# Shaping a nanobody against a kinesin light chain

The target, kinesin light chain from Bdelloidea: MSGEDKDEAEGVVCRSIINYEKALTVQKEQLPSDHPDIARTLFNMGHCYVALTNYDQGLKLMTEALEICRKSLPSNHSDLALTYSSLGSLYVILKQNELALEYFVKASEIHYAAGKPDKRDLWITETSIRRTFS

The starting nanobody: QVQLQESGGGLVQAGGSLRLSCAASGTIVIIFDMGWYRQAPGKERELVASILLNGGTDYADSVKGRFTISRDNAKNTVYLQMNSLKPEDTAVYYCAVDAFTLDDDRSGGSYWGQGTQVTVSS

A model of the two together, with the target as the first chain:
């Protein structure tokens, strides 16, 4: 990316965080604290912070989203698998391979239990397990 | 919505080289993992190479030392340099990414290209 392209991409991510913060404020006023929409907003915000290399804040928000998803979604729900695999990827970036592996294995288990909503998602998850284990 | 565009496939003689490219476009926030998979006729799709956002790589044993994966995060593009090609490398090569997007319907997951044919003649 050129300097202008990089600035443009960072501007999009920053605007997304502001919009998610506004949405989260409204959601917390109108929804139960364990509502899956709150988890989705936290999850999306977390990824925006990861994109800005603020891994601590990204990890915090994505972990909060996971806790809500575990309470509010069926144990075989694809959003739960996505949340685990995203945390796995973040822990690889943070060089915490044992935790990363744990999360990737959980995502893989959900894919198998759900009857494989997309075989290609399973292949990417299994590649991540192999790379992290190695 | 993420779209992946592969290029660089074609016909090459054994011992030759090809470079595959795959550009990801759409409302992408971040791409964690980018990679290349291949499927020969009558076979299951298999990993060829993958590369993480931090640069970590993985390769199938059959291509180690011959293929090199790289990525350009500014362009959201992944490359596969394929050297010392063999007839058994003949396959459709698919680009795949694990990405997070700004799509209200789906926040992320895996996205796949349409594939590009690589044919290695003896």
């Amino acid at each position: 990316m050129s300097g202008e392209d990089k600035d443009e991409a960072e501007g999009v991510v920053c605007r997304s965080i502001i919009n998610y913060e506004k949405a989260l404020t409204v959601q917390k006023e109108q929804l139960p604290s364990d509502h899956p929409d709150i988890a989705r907003t936290l999850f999306n915000m977390g990824h925006c912070y990861v994109a800005l290399t603020n891994y601590d804040q990204g990890l915090k928000l994505m972990t909060e989203a996971l806790e809500i998803c575990r309470k509010s979604l069926p144990s075989n729900h694809s959003d739960l698998a996505l949340t685990y695999s995203s945390l796995g990827s973040l822990y690889v970036i943070l060089k915490q391979n044992e935790l990363a592996l744990e999360y990737f294995v959980k995502a893989s288990e959900i894919h198998y239990a759900a009857g494989k909503p997309d075989k290609r998602d399973l292949w990417i998850t299994e590649t991540s397990i192999r790379r992290t284990f190695s | 919505q993420v779209q992946l565009q592969e290029s660089g496939g074609g016909l090459v003689q054994a011992g030759g080289s090809l470079r595959l490219s795959c550009a990801a476009s759409g409302t992408i926030v971040i791409i964690f993992d980018m990679g290349w998979y291949r499927q020969a006729p009558g076979k299951e799709r298999e990993l060829v190479a993958s590369i993480l956002l931090n640069g970590g790589t993985d390769y199938a044993d059959s291509v180690k030392g011959r293929f090199t994966i790289s990525r350009d995060n500014a362009k959201n593009t992944v490359y596969l340099q394929m050297n010392s090609l063999k007839p058994e490398d003949t396959a459709v090569y698919y680009c795949a990414v694990d990405a997070f997007t700004l799509d209200d319907d789906r926040s992320g997951g895996s996205y796949w290209g349409q594939g590009t044919q690589v044919t290695v003649s003896s």

The site is mostly helical. The binder's CDR1 loop lies against target His47, Val50, Ala51 and Ile93, while CDR2 meets Arg130 and Arg131. CDR3 reaches from target Phe43 to Ile124, and the framework covers Trp123.

All structures and outcomes here are computed, and none has been measured. Numbering is sequential along each chain and follows no antibody scheme. Each step makes substitutions in the parent, the best binder so far.

## The CDR1 patch and the arginine pair

Step 1. What do Phe32Ser and Gly108Ala do?

Prediction: Affinity decreases, and the parent stays. Binder Phe32 rests against target His47, Ser89 and Ile93, whereas Gly108 only grazes target Leu82. Losing the ring plausibly leaves a gap, but the variant cannot be placed reliably and neither substitution is tested alone.

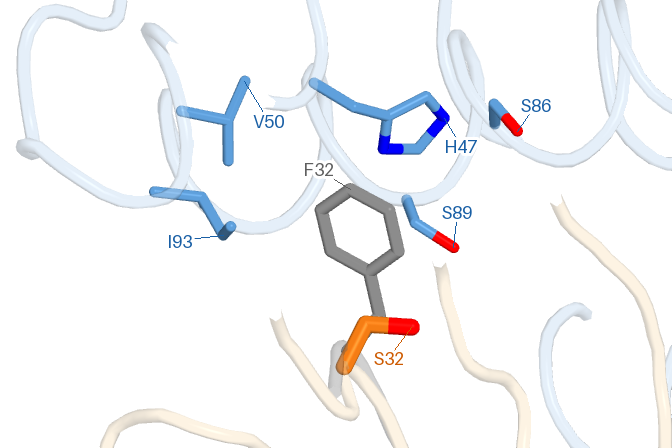
Phe32Ser, with the old side chain gray, the new one orange, and target residues including His47, Ser89 and Ile93 blue. Here and below, any dashes link polar atoms that lie close in one sampled model; the text goes by what most predictions agree on, which may be fewer bonds.

Step 2. How does Asp58Glu fare?

Prediction: The effect is negative. Binder Asp58 forms a salt bridge with target Arg130 and lies against Arg131. Glutamate keeps the charge but adds a methylene, so reach may matter, although its position is uncertain.

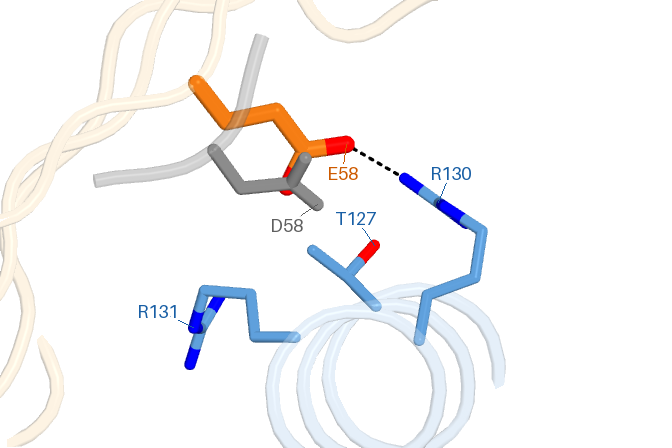
Asp58Glu beside target Thr127, Arg130 and Arg131.

Step 3. What follows from Ile30Glu with Asp98Val?

Prediction: Affinity is lower, so both are dropped. Binder Ile30 contacts target Val50 and Ala51, and binder Asp98 contacts target Ile124. No dependable pose emerges. A charge on the nonpolar patch could be costly, as could losing the aspartate.

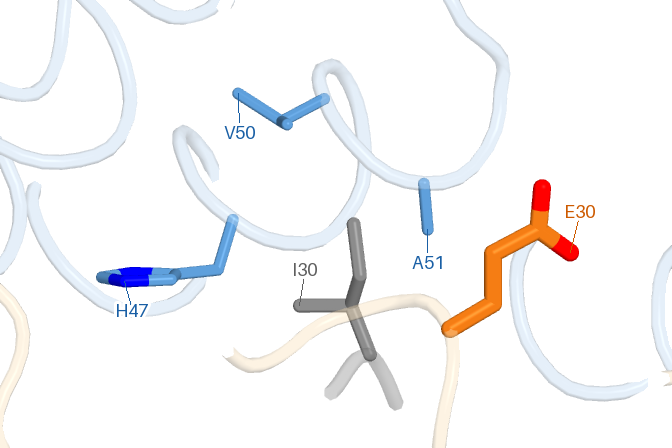
Ile30Glu overlaid on the parent's pose, near target His47, Val50 and Ala51.

## CDR3 and the CDR2 rim

Step 4. What happens with Phe100Tyr and Ser110Gly?

Prediction: Affinity increases, and this variant becomes the parent. Binder Tyr100 keeps the ring's contacts with target Phe43, Asn44 and His47 and adds a hydrogen bond to Asn44, whose amide suits a hydroxyl partner. Binder Ser110 touches target Ile124 and hydrogen-bonds to Asp121; glycine gives up the former contact and bonds to Asp121 through its backbone.

Elsewhere, binder Val29 gains target His47, while binder Ser107 and Trp112 leave target Phe43 and Ile124, respectively. Either substitution could account for the gain.

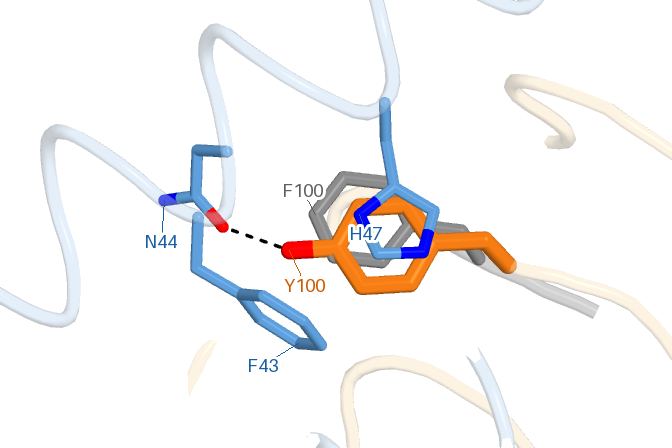
Phe100Tyr with target Phe43, Asn44 and His47.

Step 5. How do Asn54Tyr and Asp98Tyr compare with this parent?

Prediction: Their effect is negative. Binder Asn54 only brushes target Val92, Ile93 and Lys95, but Asp98 now hydrogen-bonds to target Ser89 besides touching Ile124. The rings may crowd these spots or break that bond; the variant's placement is too uncertain to tell.

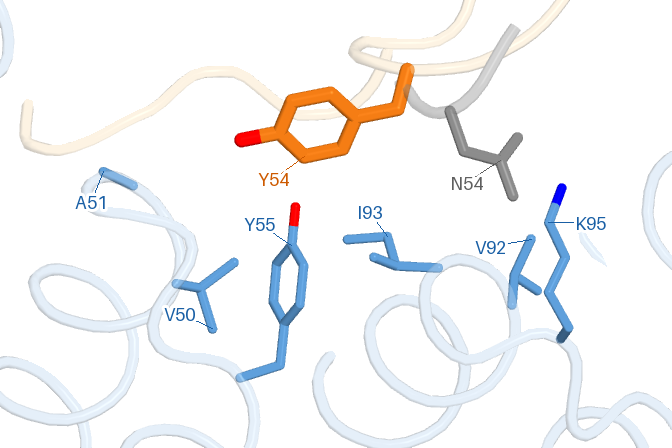
Asn54Tyr near target Val92, Ile93 and Lys95.

Step 6. What comes of Gly110Phe plus Tyr111Phe?

Prediction: Affinity decreases sharply. In the parent, the Gly110 backbone bonds to target Asp121, and binder Tyr111 has no steady partner. With no trustworthy pose for the variant, the contacts do not show which substitution is responsible.

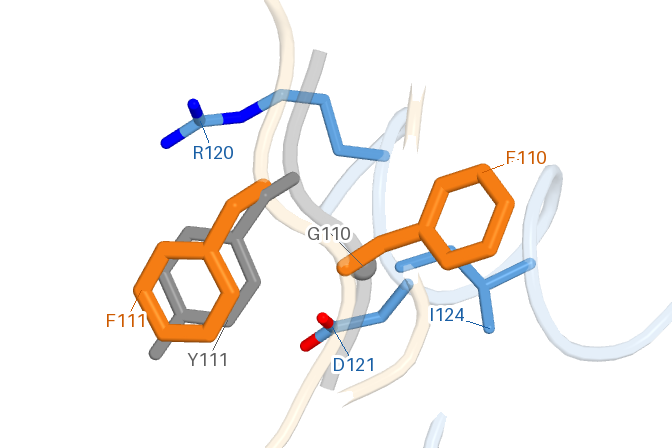
Gly110Phe and Tyr111Phe beside target Arg120, Asp121 and Ile124.

Step 7. What does Val97Phe do alone?

Prediction: Affinity is much lower. Binder Val97 scarcely reaches target Ile124, so direct contact explains little. The larger ring may disturb the base of CDR3, though no reliable complex is available to support this.

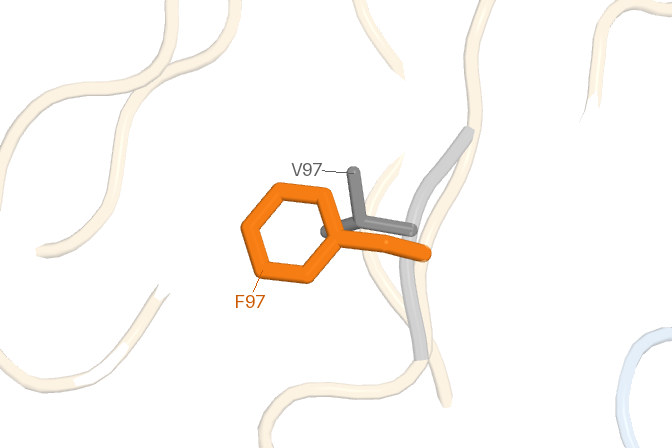
Val97Phe overlaid on the parent's pose, with no target residue close enough to draw.

Step 8. And Asp98Val alone?

Prediction: The effect is strongly negative. Valine's side chain cannot reproduce the hydrogen bond from binder Asp98 to target Ser89, and the variant finds no convincing pose. Despite the nearby target Ile124, this position appears to need a small polar group.

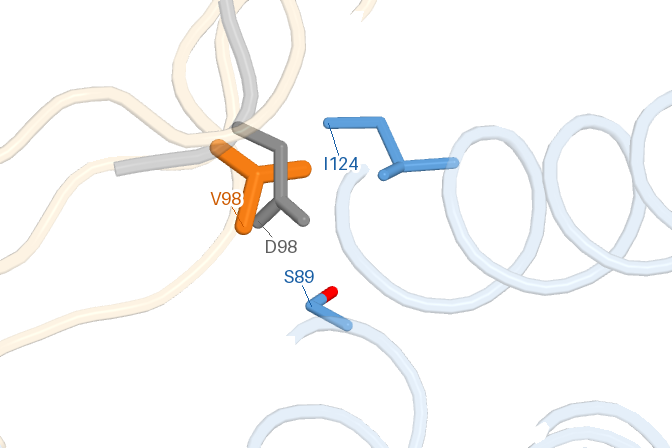
Asp98Val with target Ser89 and Ile124.

Step 9. Where do Asp58Gln and Tyr111Asp lead?

Prediction: Affinity decreases greatly, leaving the step 4 parent in place. Here binder Asp58 only skims target Arg131, and binder Tyr111 makes no lasting contact. Removing an acid near the arginines might hurt, but the variant's pose is unresolved and these sparse contacts do not explain so large a loss.

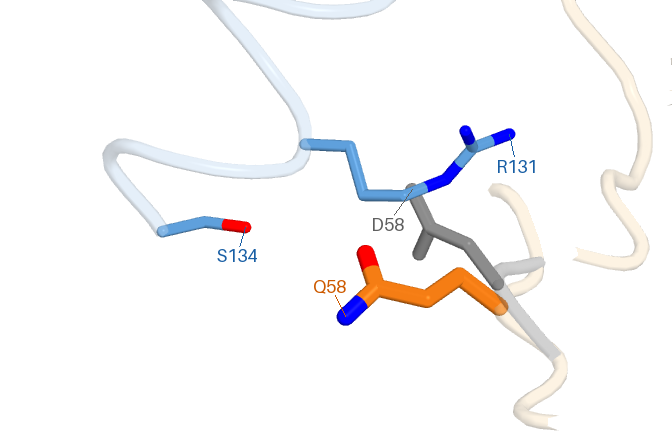
Asp58Gln overlaid on the parent's pose, near target Arg131 and Ser134.

## Around target His47 and Val50

Step 10. What is the effect of Phe32Tyr with Gly109Tyr?

Prediction: It is positive, and both are carried forward. Binder Tyr32 retains the packing against target His47, Ser89 and Ile93, adds Val50, and hydrogen-bonds to His47. Binder Tyr109 rests on target Asp121, which glycine hardly reached, while binder Arg106 loses its salt bridge to that residue. A ring with a polar tip seems suited to the mixed surface around His47, but the pair's contributions cannot be separated.

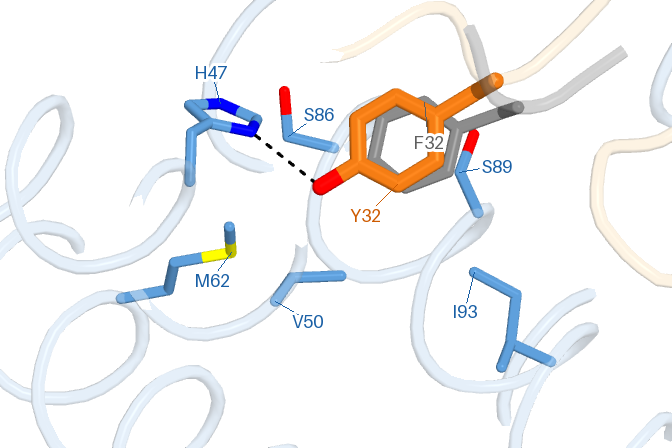
Phe32Tyr among target His47, Val50, Ser89 and Ile93.

Step 11. How does the design respond to Tyr32Glu?

Prediction: Affinity is far lower. Binder Tyr32 supplies both broad packing and the bond to target His47. Glutamate cannot be positioned with confidence, but it probably covers less surface and brings a charge beside target Val50 and Ile93.

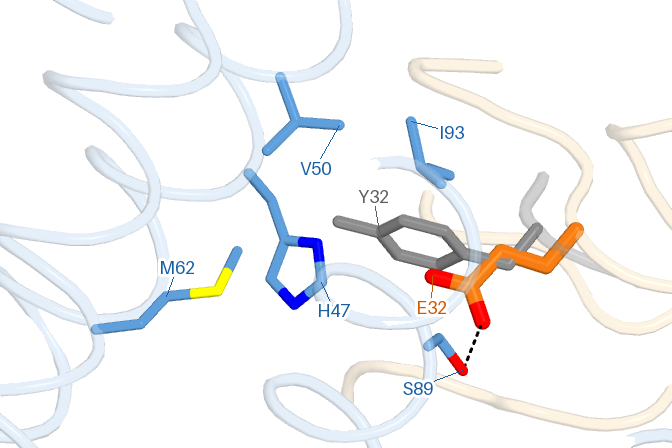
Tyr32Glu among target His47, Val50, Ser89 and Ile93.

Step 12. What does Ile30Val change?

Prediction: Affinity is higher, giving a new parent. Binder Val30 keeps target Ala51 but releases Val50, and the pose shifts. Binder Tyr32 now reaches target Leu90, binder Leu53 meets Val50, and binder Asn54 hydrogen-bonds to the backbone of target Ile93. Binder Leu47 loses target Thr127. Trimming one carbon may let neighbouring residues settle closer.

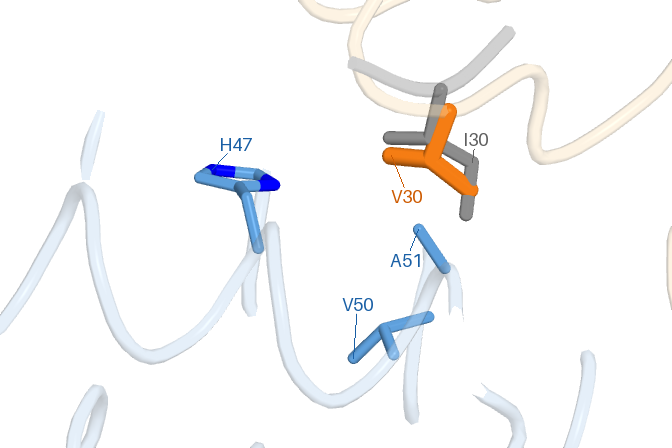
Ile30Val beside target His47, Val50 and Ala51.

Step 13. What about Tyr32Arg with Asp104Asn?

Prediction: The effect is strongly negative. The pair removes the ring lying against target His47, Leu90 and Ile93, along with the charge behind binder Asp104's salt bridge to target Arg40. Either loss could matter, and the new contacts remain unclear.

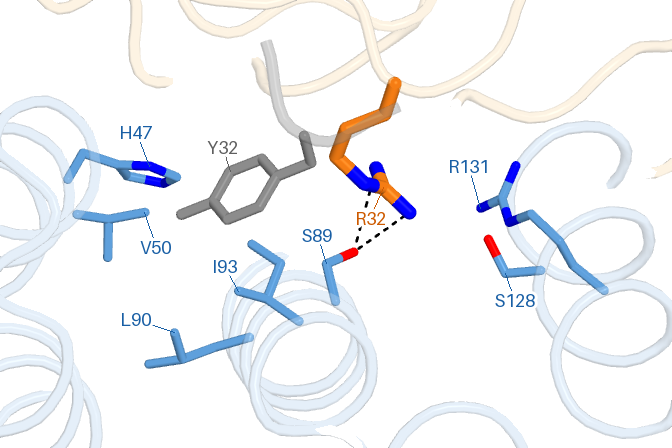
Tyr32Arg with target residues including His47, Leu90, Ile93 and Arg131.

## Along CDR3

Step 14. What results from Gly110Tyr?

Prediction: Affinity is about unchanged, and the parent is kept. Binder Gly110 now only grazes target Arg120, Trp123 and Ile124. Tyrosine settles against Ile124, but binder Asp98, Ser107 and Tyr109 lose their packing with target Ile124, Leu82 and Asp121, respectively. These changes may cancel. Since a ring fits in this parent, bulk at position 110 is a doubtful explanation for step 6.

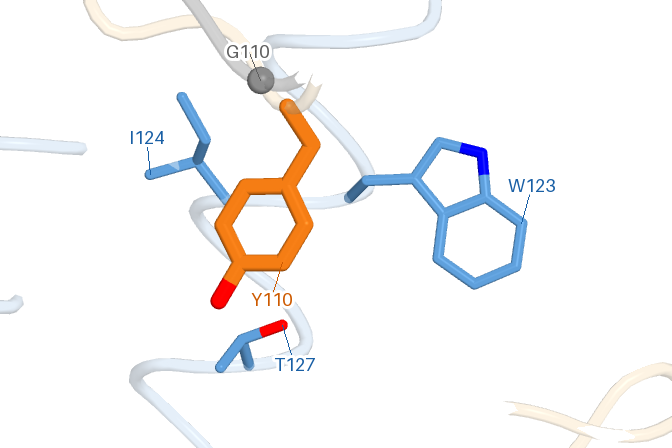
Gly110Tyr near target Trp123, Ile124 and Thr127.

Step 15. How do Val30Ala and Asp98Ile fare together?

Prediction: Affinity decreases steeply, with no well-defined pose. Alanine shortens the side chain touching target Ala51, and isoleucine cannot supply aspartate's bond to target Ser89. The result echoes step 8, although Val30Ala may contribute.

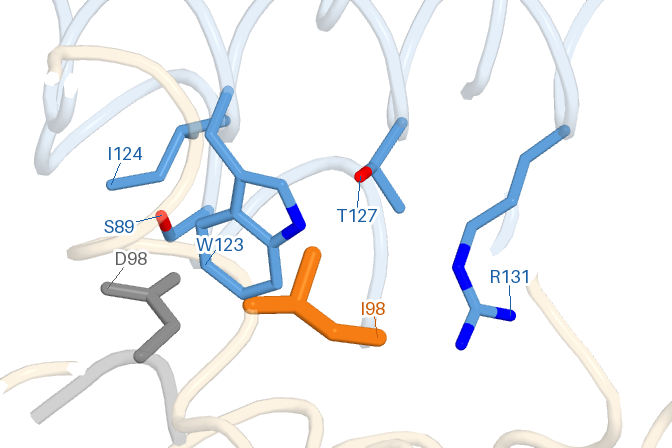
Asp98Ile overlaid on the parent's pose, near target Ser89, Trp123 and Ile124.

Step 16. What does Leu102Asp bring?

Prediction: The effect is roughly neutral, so the parent stays. Binder Leu102 hardly meets target Tyr20, whereas aspartate hydrogen-bonds to Tyr20 and Asn44. Binder Tyr37 and the Tyr59 backbone also gain bonds to target Trp123 and Arg130, respectively. However, binder Arg106 approaches the like-charged target Arg40, and binder Ser107 and Tyr109 lose packing. Those costs, plus stripping water from a carboxylate, may offset the new bonds.

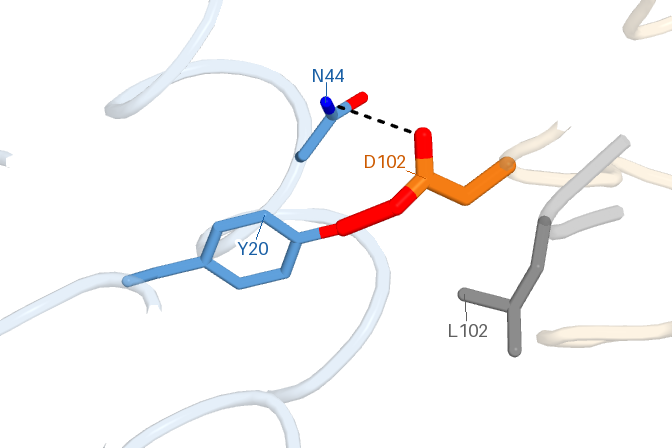
Leu102Asp with target Tyr20 and Asn44.

## The whole interface

The best design comes from step 12 and carries Ile30Val, Phe32Tyr, Phe100Tyr, Gly109Tyr and Ser110Gly. Its predicted affinity is much higher than the starting nanobody's, and its interface is modelled with moderate confidence.

Its sequence: QVQLQESGGGLVQAGGSLRLSCAASGTIVVIYDMGWYRQAPGKERELVASILLNGGTDYADSVKGRFTISRDNAKNTVYLQMNSLKPEDTAVYYCAVDAYTLDDDRSGYGYWGQGTQVTVSS

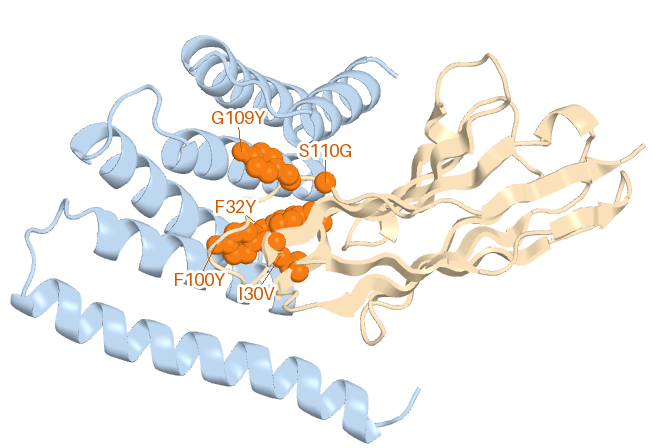
The final complex, with the target pale blue, the binder pale orange and side chains that differ from the start as orange spheres.

The predictions favor tyrosines at binder positions 32 and 100, packing around target His47 while hydrogen-bonding to His47 and Asn44, though each arrives with a second substitution. They also favor compact, nonpolar valine at position 30 and aspartate at 98, facing target Ser89. Binder Asp33, Asp58 and Asp104 pair with target Arg131, Arg130 and Arg40, respectively, and framework Tyr37 and Trp112 cover target Trp123.

The predictions argue against replacing the ring at 32 with a small or charged side chain, putting hydrophobic residues at 98, placing phenylalanine at 97, or lengthening the acid at 58. Aspartate at 102 and tyrosine at 110 are tolerated, but their new contacts come with losses elsewhere and no clear gain in predicted affinity.